The target is nucleoside 2-deoxyribosyltransferase, an enzyme that transfers deoxyribose between nucleobases. Its site comprises a proline-rich loop bearing acidic residues and the helix that follows it, and the binder is a nanobody.

Target sequence: MKITIVGNMSFLEKFREAKEFLEKQGHKIIVPEKDPMPEPIPPSVKKKAMEKFNENLKKSDAILVMNYTKDEKENHIGANTLMEMGMAFIIQKKIFVLNPSPEFCKDELEAIEVQFLDGDLSRIK

Starting nanobody: QWQLVESGGGLVQAGGSLRLSCTASGFTRPPDFMGWYRQTAGNEREWVAFIDLGGNTEYADSVKGRFTISRDNAKNTVYLQMNSLKPEDTAVYYCAAVFIHGRSVRIYWGQGTPVTVSS

A model of the two together, with the target as the first chain:
Amino acid sequence: MKITIVGNMSFLEKFREAKEFLEKQGHKIIVPEKDPMPEPIPPSVKKKAMEKFNENLKKSDAILVMNYTKDEKENHIGANTLMEMGMAFIIQKKIFVLNPSPEFCKDELEAIEVQFLDGDLSRIK
Amino acid sequence: QWQLVESGGGLVQAGGSLRLSCTASGFTRPPDFMGWYRQTAGNEREWVAFIDLGGNTEYADSVKGRFTISRDNAKNTVYLQMNSLKPEDTAVYYCAAVFIHGRSVRIYWGQGTPVTVSS
């Protein structure tokens, strides 16, 4: 499968490790590049970045949400990642979530029927 | 290698006008956006005006109606026409070239052009 990884960019090294593992399983993995983010950016630039994400998502079979604990928030999913899960849902892409859902968005993740991996990347077939 | 060549700026009296220009060269493709940030001493940079490849513009509220950004795509050059300048417009103005790679946003900076508006 062609899989786009999403999640907090502070975990970029973990995304790269997952890419290495999953590509040995025969998948194709897109890892987002980390760039320095300057001061607040114009809303139009953020909109264009979201549009570009959607274009790349149309070329993928699935997204992989790599939700790690950050700043005492267990298995955190940030606002941008949650929006990207919604985009994947509406265009009917598979949504894998590595770790259990954080409490605040549990209802949303159940409603869109994400596939939980319980920390095990080998469960992606 | 890539360059952002800025020109314009300087000292002007309140109510006056200045025109900044910035030319991008040496990039592998045209920037998705070009525009301007500005910075005063002790403060964070703030975005001022931006234009995309299609000519769509966006302005910070503090400059709407006074500043106009334009772009010559053939030359990869942007211009900032600054009219009705106020002392609070005094800052170092930085040209910015913005590249979008999926979700990632990469910004390349010019060296900055000082603008001083005297009362």

All structures and binding outcomes here are computed rather than measured. Numbering runs sequentially along each chain, not by an antibody scheme. Each trial makes swaps in the incumbent, the best nanobody so far.

Initially, binder Y37, W47, F50 and W109 meet the target's P38 to P43 stretch, and binder E58 hydrogen-bonds to target S44. F33 in CDR1 and I100 in CDR3 rest against the target helix.

The modeled complex suggests that F to L at position 33 with F to N at position 50 loosens binding. In the incumbent, F33 covers target S44, V45 and K48, while F50 in CDR2 lies against target P42. Aromatic rings pack well on proline, so losing F50 may matter, but the variant cannot be placed reliably.

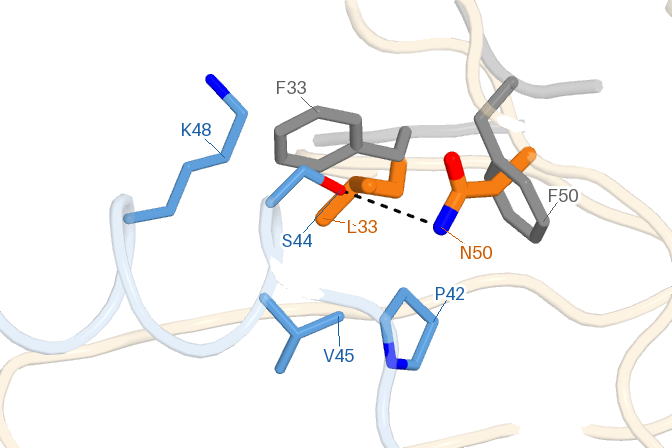
F to L at position 33 and F to N at position 50, old side chains gray and new orange, with target P42, S44, V45 and K48 in blue. Here and below, any dashes link polar atoms that lie close in one sampled model; the text goes by what most predictions agree on, which may be fewer bonds.

For I to V at position 100 with S to T at position 104, the prediction is unchanged binding. The shorter valine still reaches target K48, A49 and K52. Threonine keeps serine's hydrogen bond to the target E33 backbone and adds packing there, without a net benefit.

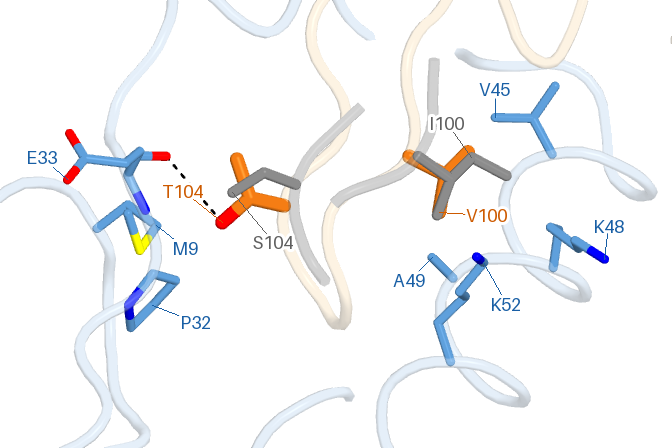
I to V at position 100 and S to T at position 104, with target E33, K48, A49 and K52.

The expected effect of F to Y at position 33 with I to L at position 100 is weaker binding. Both original residues touch target K48. An added hydroxyl or shifted branch might disturb this shared patch, though no dependable structure shows how.

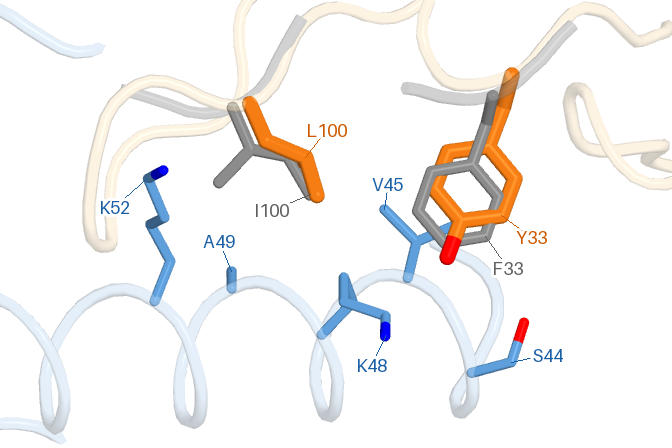
F to Y at position 33 and I to L at position 100, with target V45, K48 and K52.

Modeling suggests that F to N at position 33 with R to P at position 106 leaves binding about level. N33 retains only target V45, while P106 rests on target D35, which arginine merely grazed. A new salt bridge from binder D52 to target K48 may offset the lost packing. The incumbent stays.

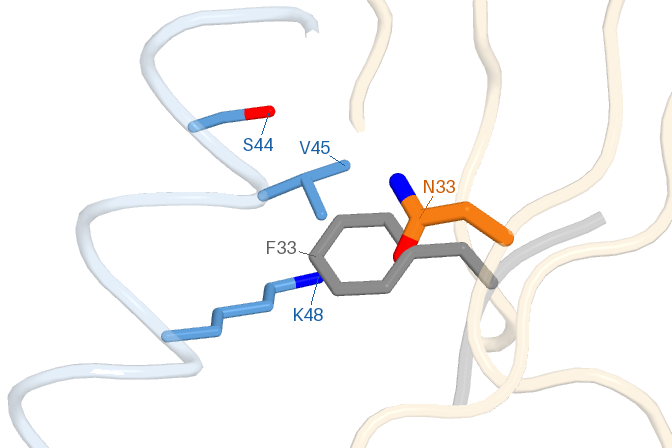
F to N at position 33, with target S44, V45 and K48.

For F to W at position 33 with I to Q at position 100, predicted binding is sharply down. The swaps put a larger ring and a polar amide where hydrophobic side chains met the target helix. Crowding or poorer packing is plausible, but the new contacts are uncertain.

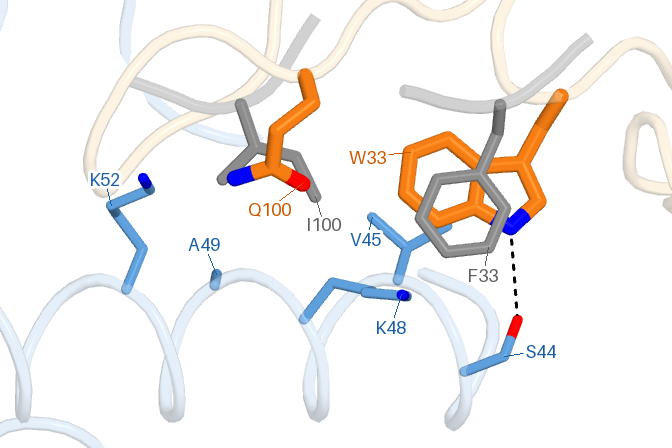
F to W at position 33 and I to Q at position 100, with target V45, K48 and A49.

What I to Q at position 100 with V to L at position 105 does to computed binding is weaken it. The incumbent's I100 touches target K48, A49 and K52, and its V105 touches target M37 and V45. The variant has no trustworthy placement, and neither swap can be blamed alone.

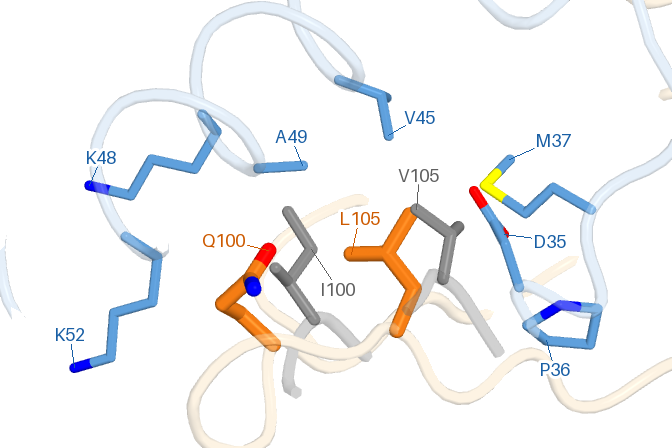
I to Q at position 100 and V to L at position 105, with target M37, V45 and K48.

The model indicates that F to I at position 33 with G to Q at position 102 loosens binding. Binder G102 only skims target A49, K52, F53 and N56. Glycine may permit a CDR3 turn that glutamine hinders, but the ring at position 33 also goes and the resulting arrangement is unresolved.

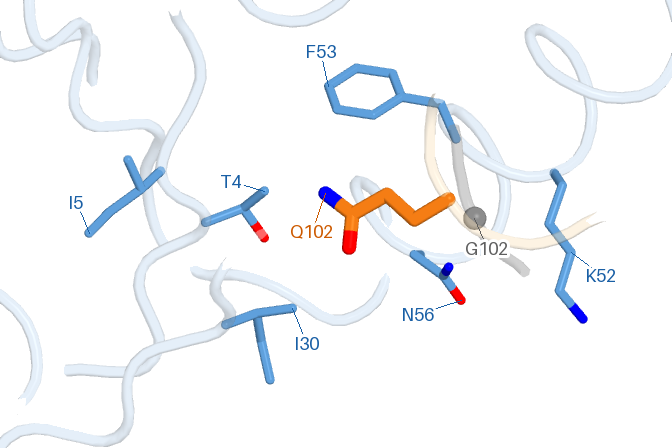
G to Q at position 102, with target K52, F53 and N56.

The computed call for R to W at position 103 is stronger binding. Arginine in CDR3 touched target F53 and formed a salt bridge with E84. Tryptophan gives up that bridge and spreads across target T4, I30, P32, F53, N56 and L57, suggesting that this largely nonpolar patch prefers a neutral side chain. Framework Y37 and R45 also gain contacts with target P38. This variant becomes the incumbent.

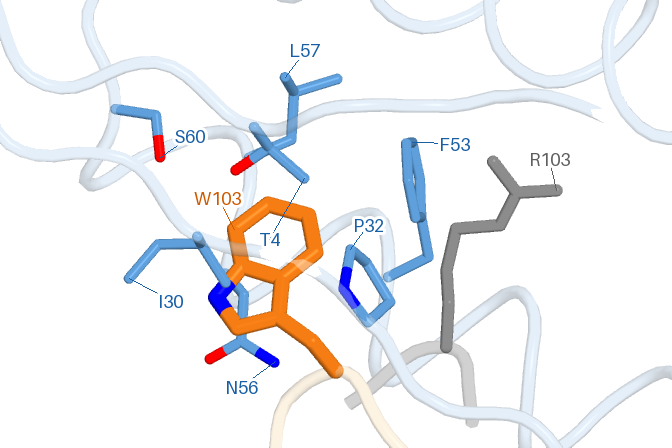
R to W at position 103, the old binder overlaid on the new pose, with target I30, P32, F53 and N56.

Together, F to V at position 33 and W to N at position 103 are expected to leave binding much as it is. V33 scarcely reaches the helix, while N103 keeps target P32 and F53 and hydrogen-bonds to the target I5 backbone. That bond may compensate for reduced packing, so neither ring appears indispensable. The incumbent is retained.

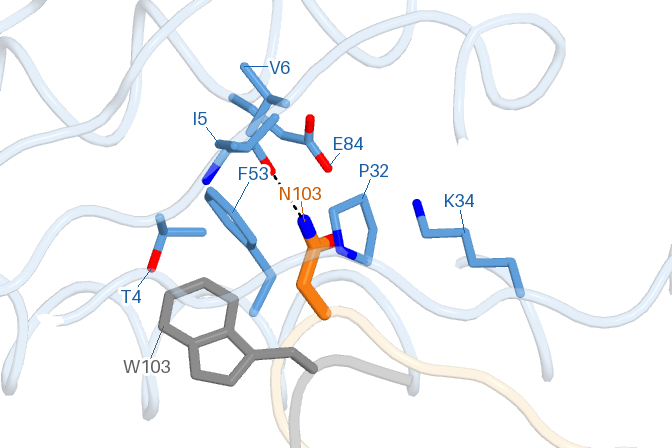
W to N at position 103, with target I5, P32 and F53.

The modeled complex suggests that F to Q at position 33 with V to H at position 105 loosens binding. Q33 holds only target V45. H105 touches target K34 and bonds to D35, but lacks valine's backbone hydrogen bond to target E33. Binder R106 also loses its bond to that backbone, so poorer pairing of the loops may contribute.

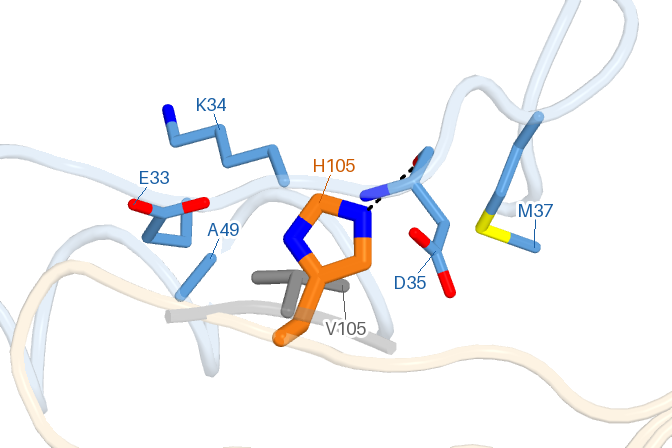
V to H at position 105, with target E33, K34 and D35.

For R to W at position 106, predicted binding is flat. Arginine forms salt bridges with target E33 and D35 and a hydrogen bond to the E33 backbone, whereas tryptophan simply lies against E33. The charge pairs seem replaceable, perhaps because water competes for them. R106 stays.

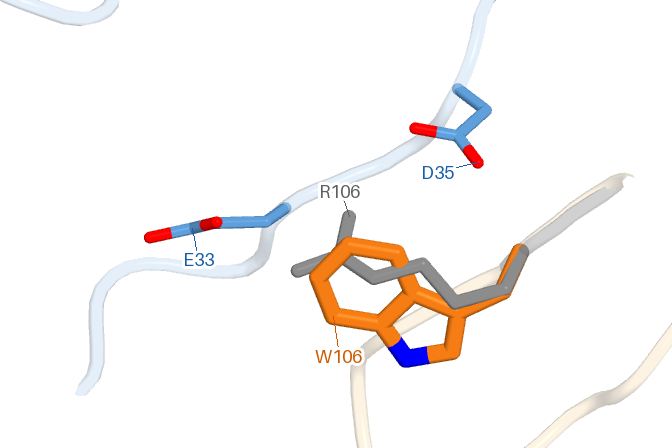
R to W at position 106, with target E33 and D35.

The expected effect of W to H at position 103 with S to N at position 104 is stronger binding. Histidine keeps tryptophan's packing partners except target L57 and adds a hydrogen bond to target T4. Asparagine preserves the bond to the target E33 backbone and adds packing there. Side chains that both pack and bond may suit this mixed surface, and both swaps are carried forward.

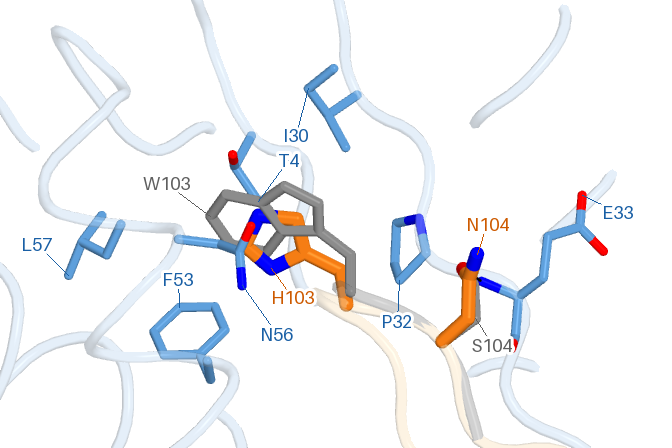
W to H at position 103 and S to N at position 104, with target T4, P32, E33 and N56.

Modeling suggests that R to Y at position 29 with F to L at position 99 tightens binding. Neither position, in CDR1 and CDR3 respectively, holds a steady target contact before or after, so the effect is presumably indirect. Binder G102 gains a backbone hydrogen bond to target N56 and binder R106 settles against target D35, while H103 loses packing with target T4 and F53. Both swaps join the incumbent.

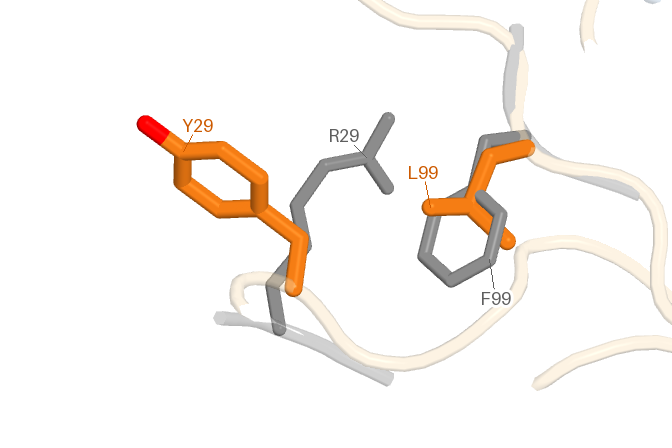
R to Y at position 29 and F to L at position 99, with no target residue near enough to draw.

The computed call for V to M at position 98 is weaker binding. Methionine reaches target M37 and V45, which valine only brushed, but binder R106 loses its salt bridge to target E33. Since that bridge seemed replaceable earlier, the contacts do not fully explain the decline.

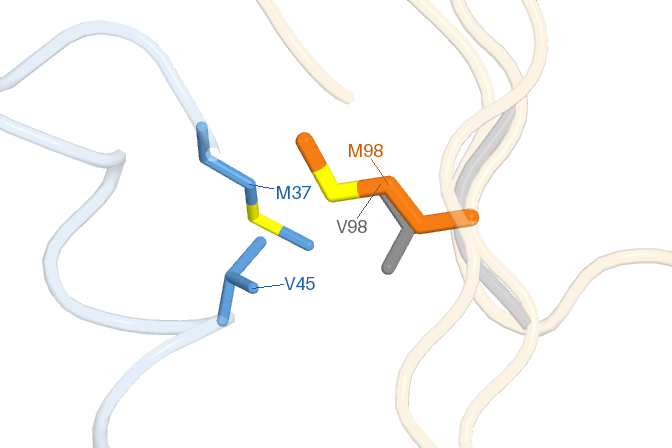
V to M at position 98, with target M37 and V45.

What V to G at position 105 does to predicted binding is weaken it. The backbone hydrogen bonds to target E33 and D35 survive, but packing against target K34 disappears, as does that of binder I107 against target D35. Valine's branched side chain probably also steadies the extended backbone.

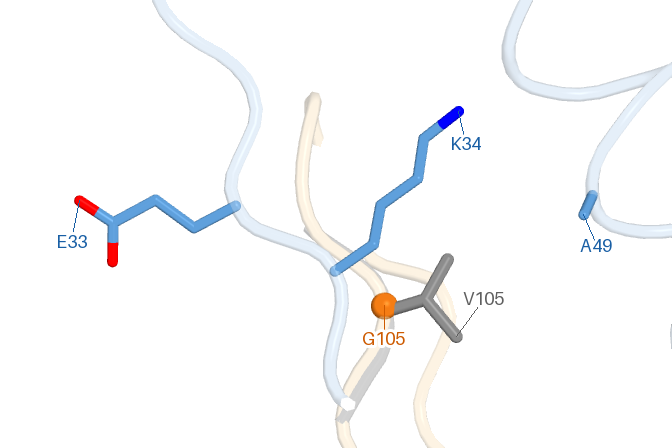
V to G at position 105, with target E33, K34 and A49.

The model indicates that V to W at position 105 with I to K at position 107 greatly loosens binding. Both original residues hydrogen-bond to the target loop through their backbones, and I107 lies against target D35 and M37. Added bulk and a charge beside methionine could disrupt this pairing, although no reliable pose confirms it.

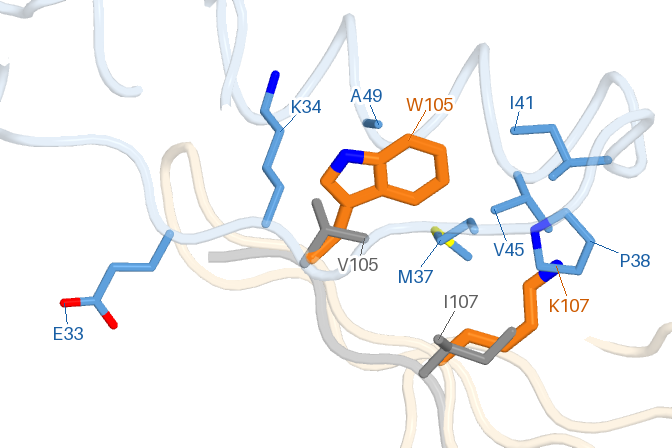
V to W at position 105 and I to K at position 107, with target E33, K34 and M37.

For F to L at position 33 with R to K at position 106, predicted binding is far down. Leucine still meets target S44, V45 and K48, and lysine keeps the salt bridge to target D35 while losing E33. Binder D32 even gains a bridge to target K52. These modest changes do not account for so large a fall.

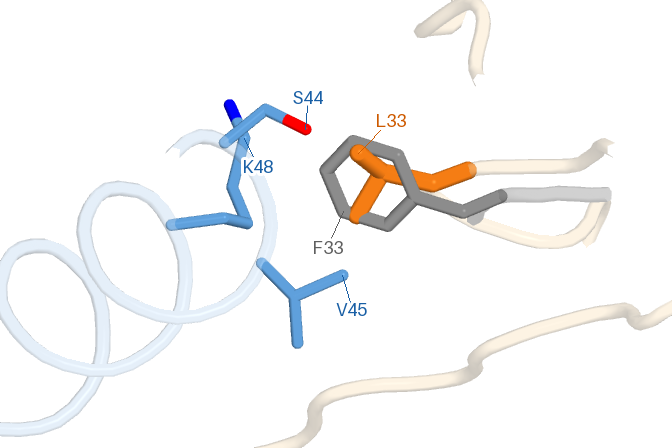
F to L at position 33, with target S44, V45 and K48.

The expected effect of N to S at position 104 is weaker binding. Serine still touches target E33 but loses the hydrogen bond to its backbone, and binder R106 loses packing against target D35. This reversal isolates a contribution from asparagine. Serine made that bond in earlier designs, so the longer reach may matter particularly in this loop setting.

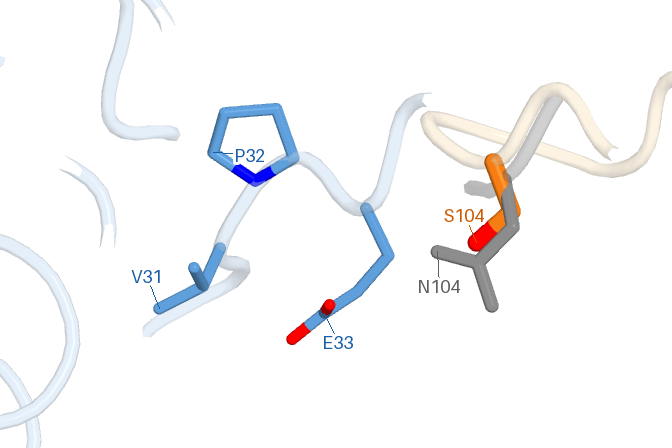
N to S at position 104, with target V31, P32 and E33.

The best design carries Y29, L99, H103 and N104 and is predicted to bind far better than the starting nanobody, with a confidently modeled interface.

Final nanobody: QWQLVESGGGLVQAGGSLRLSCTASGFTYPPDFMGWYRQTAGNEREWVAFIDLGGNTEYADSVKGRFTISRDNAKNTVYLQMNSLKPEDTAVYYCAAVLIHGHNVRIYWGQGTPVTVSS

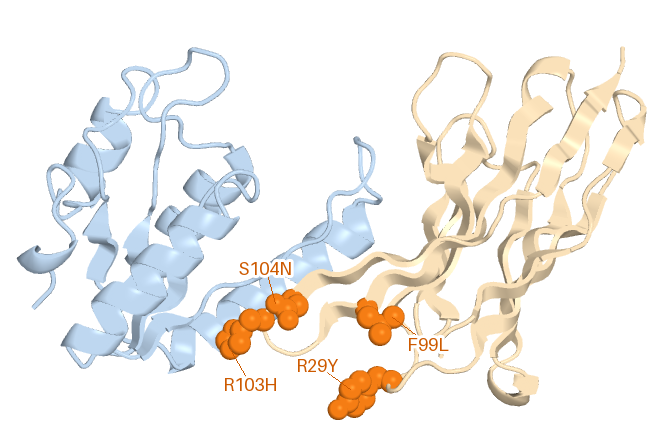
The final complex, target pale blue and binder pale orange, with side chains that differ from the start as orange spheres.

The predictions favor a CDR3 that pairs with target E33 to D35, using asparagine at position 104, compact valine at 105 and hydrophobic isoleucine at 107. At position 103 they favor an uncharged side chain over arginine, with histidine meeting target I30, P32 and N56 in the best design. Y29 and L99 help as a pair without steady contact. Binder F33 and I100 cover the helix, E58 bonds to target S44, and aromatic Y37, W47, F50 and W109 cover the target's prolines, though none of these is tested alone. Position 106 tolerates losing its charge. The clearest things to avoid are methionine at 98, glycine at 105 and a return to serine at 104. The largest predicted losses come from pairs: W33 with Q100, W105 with K107, and L33 with K106.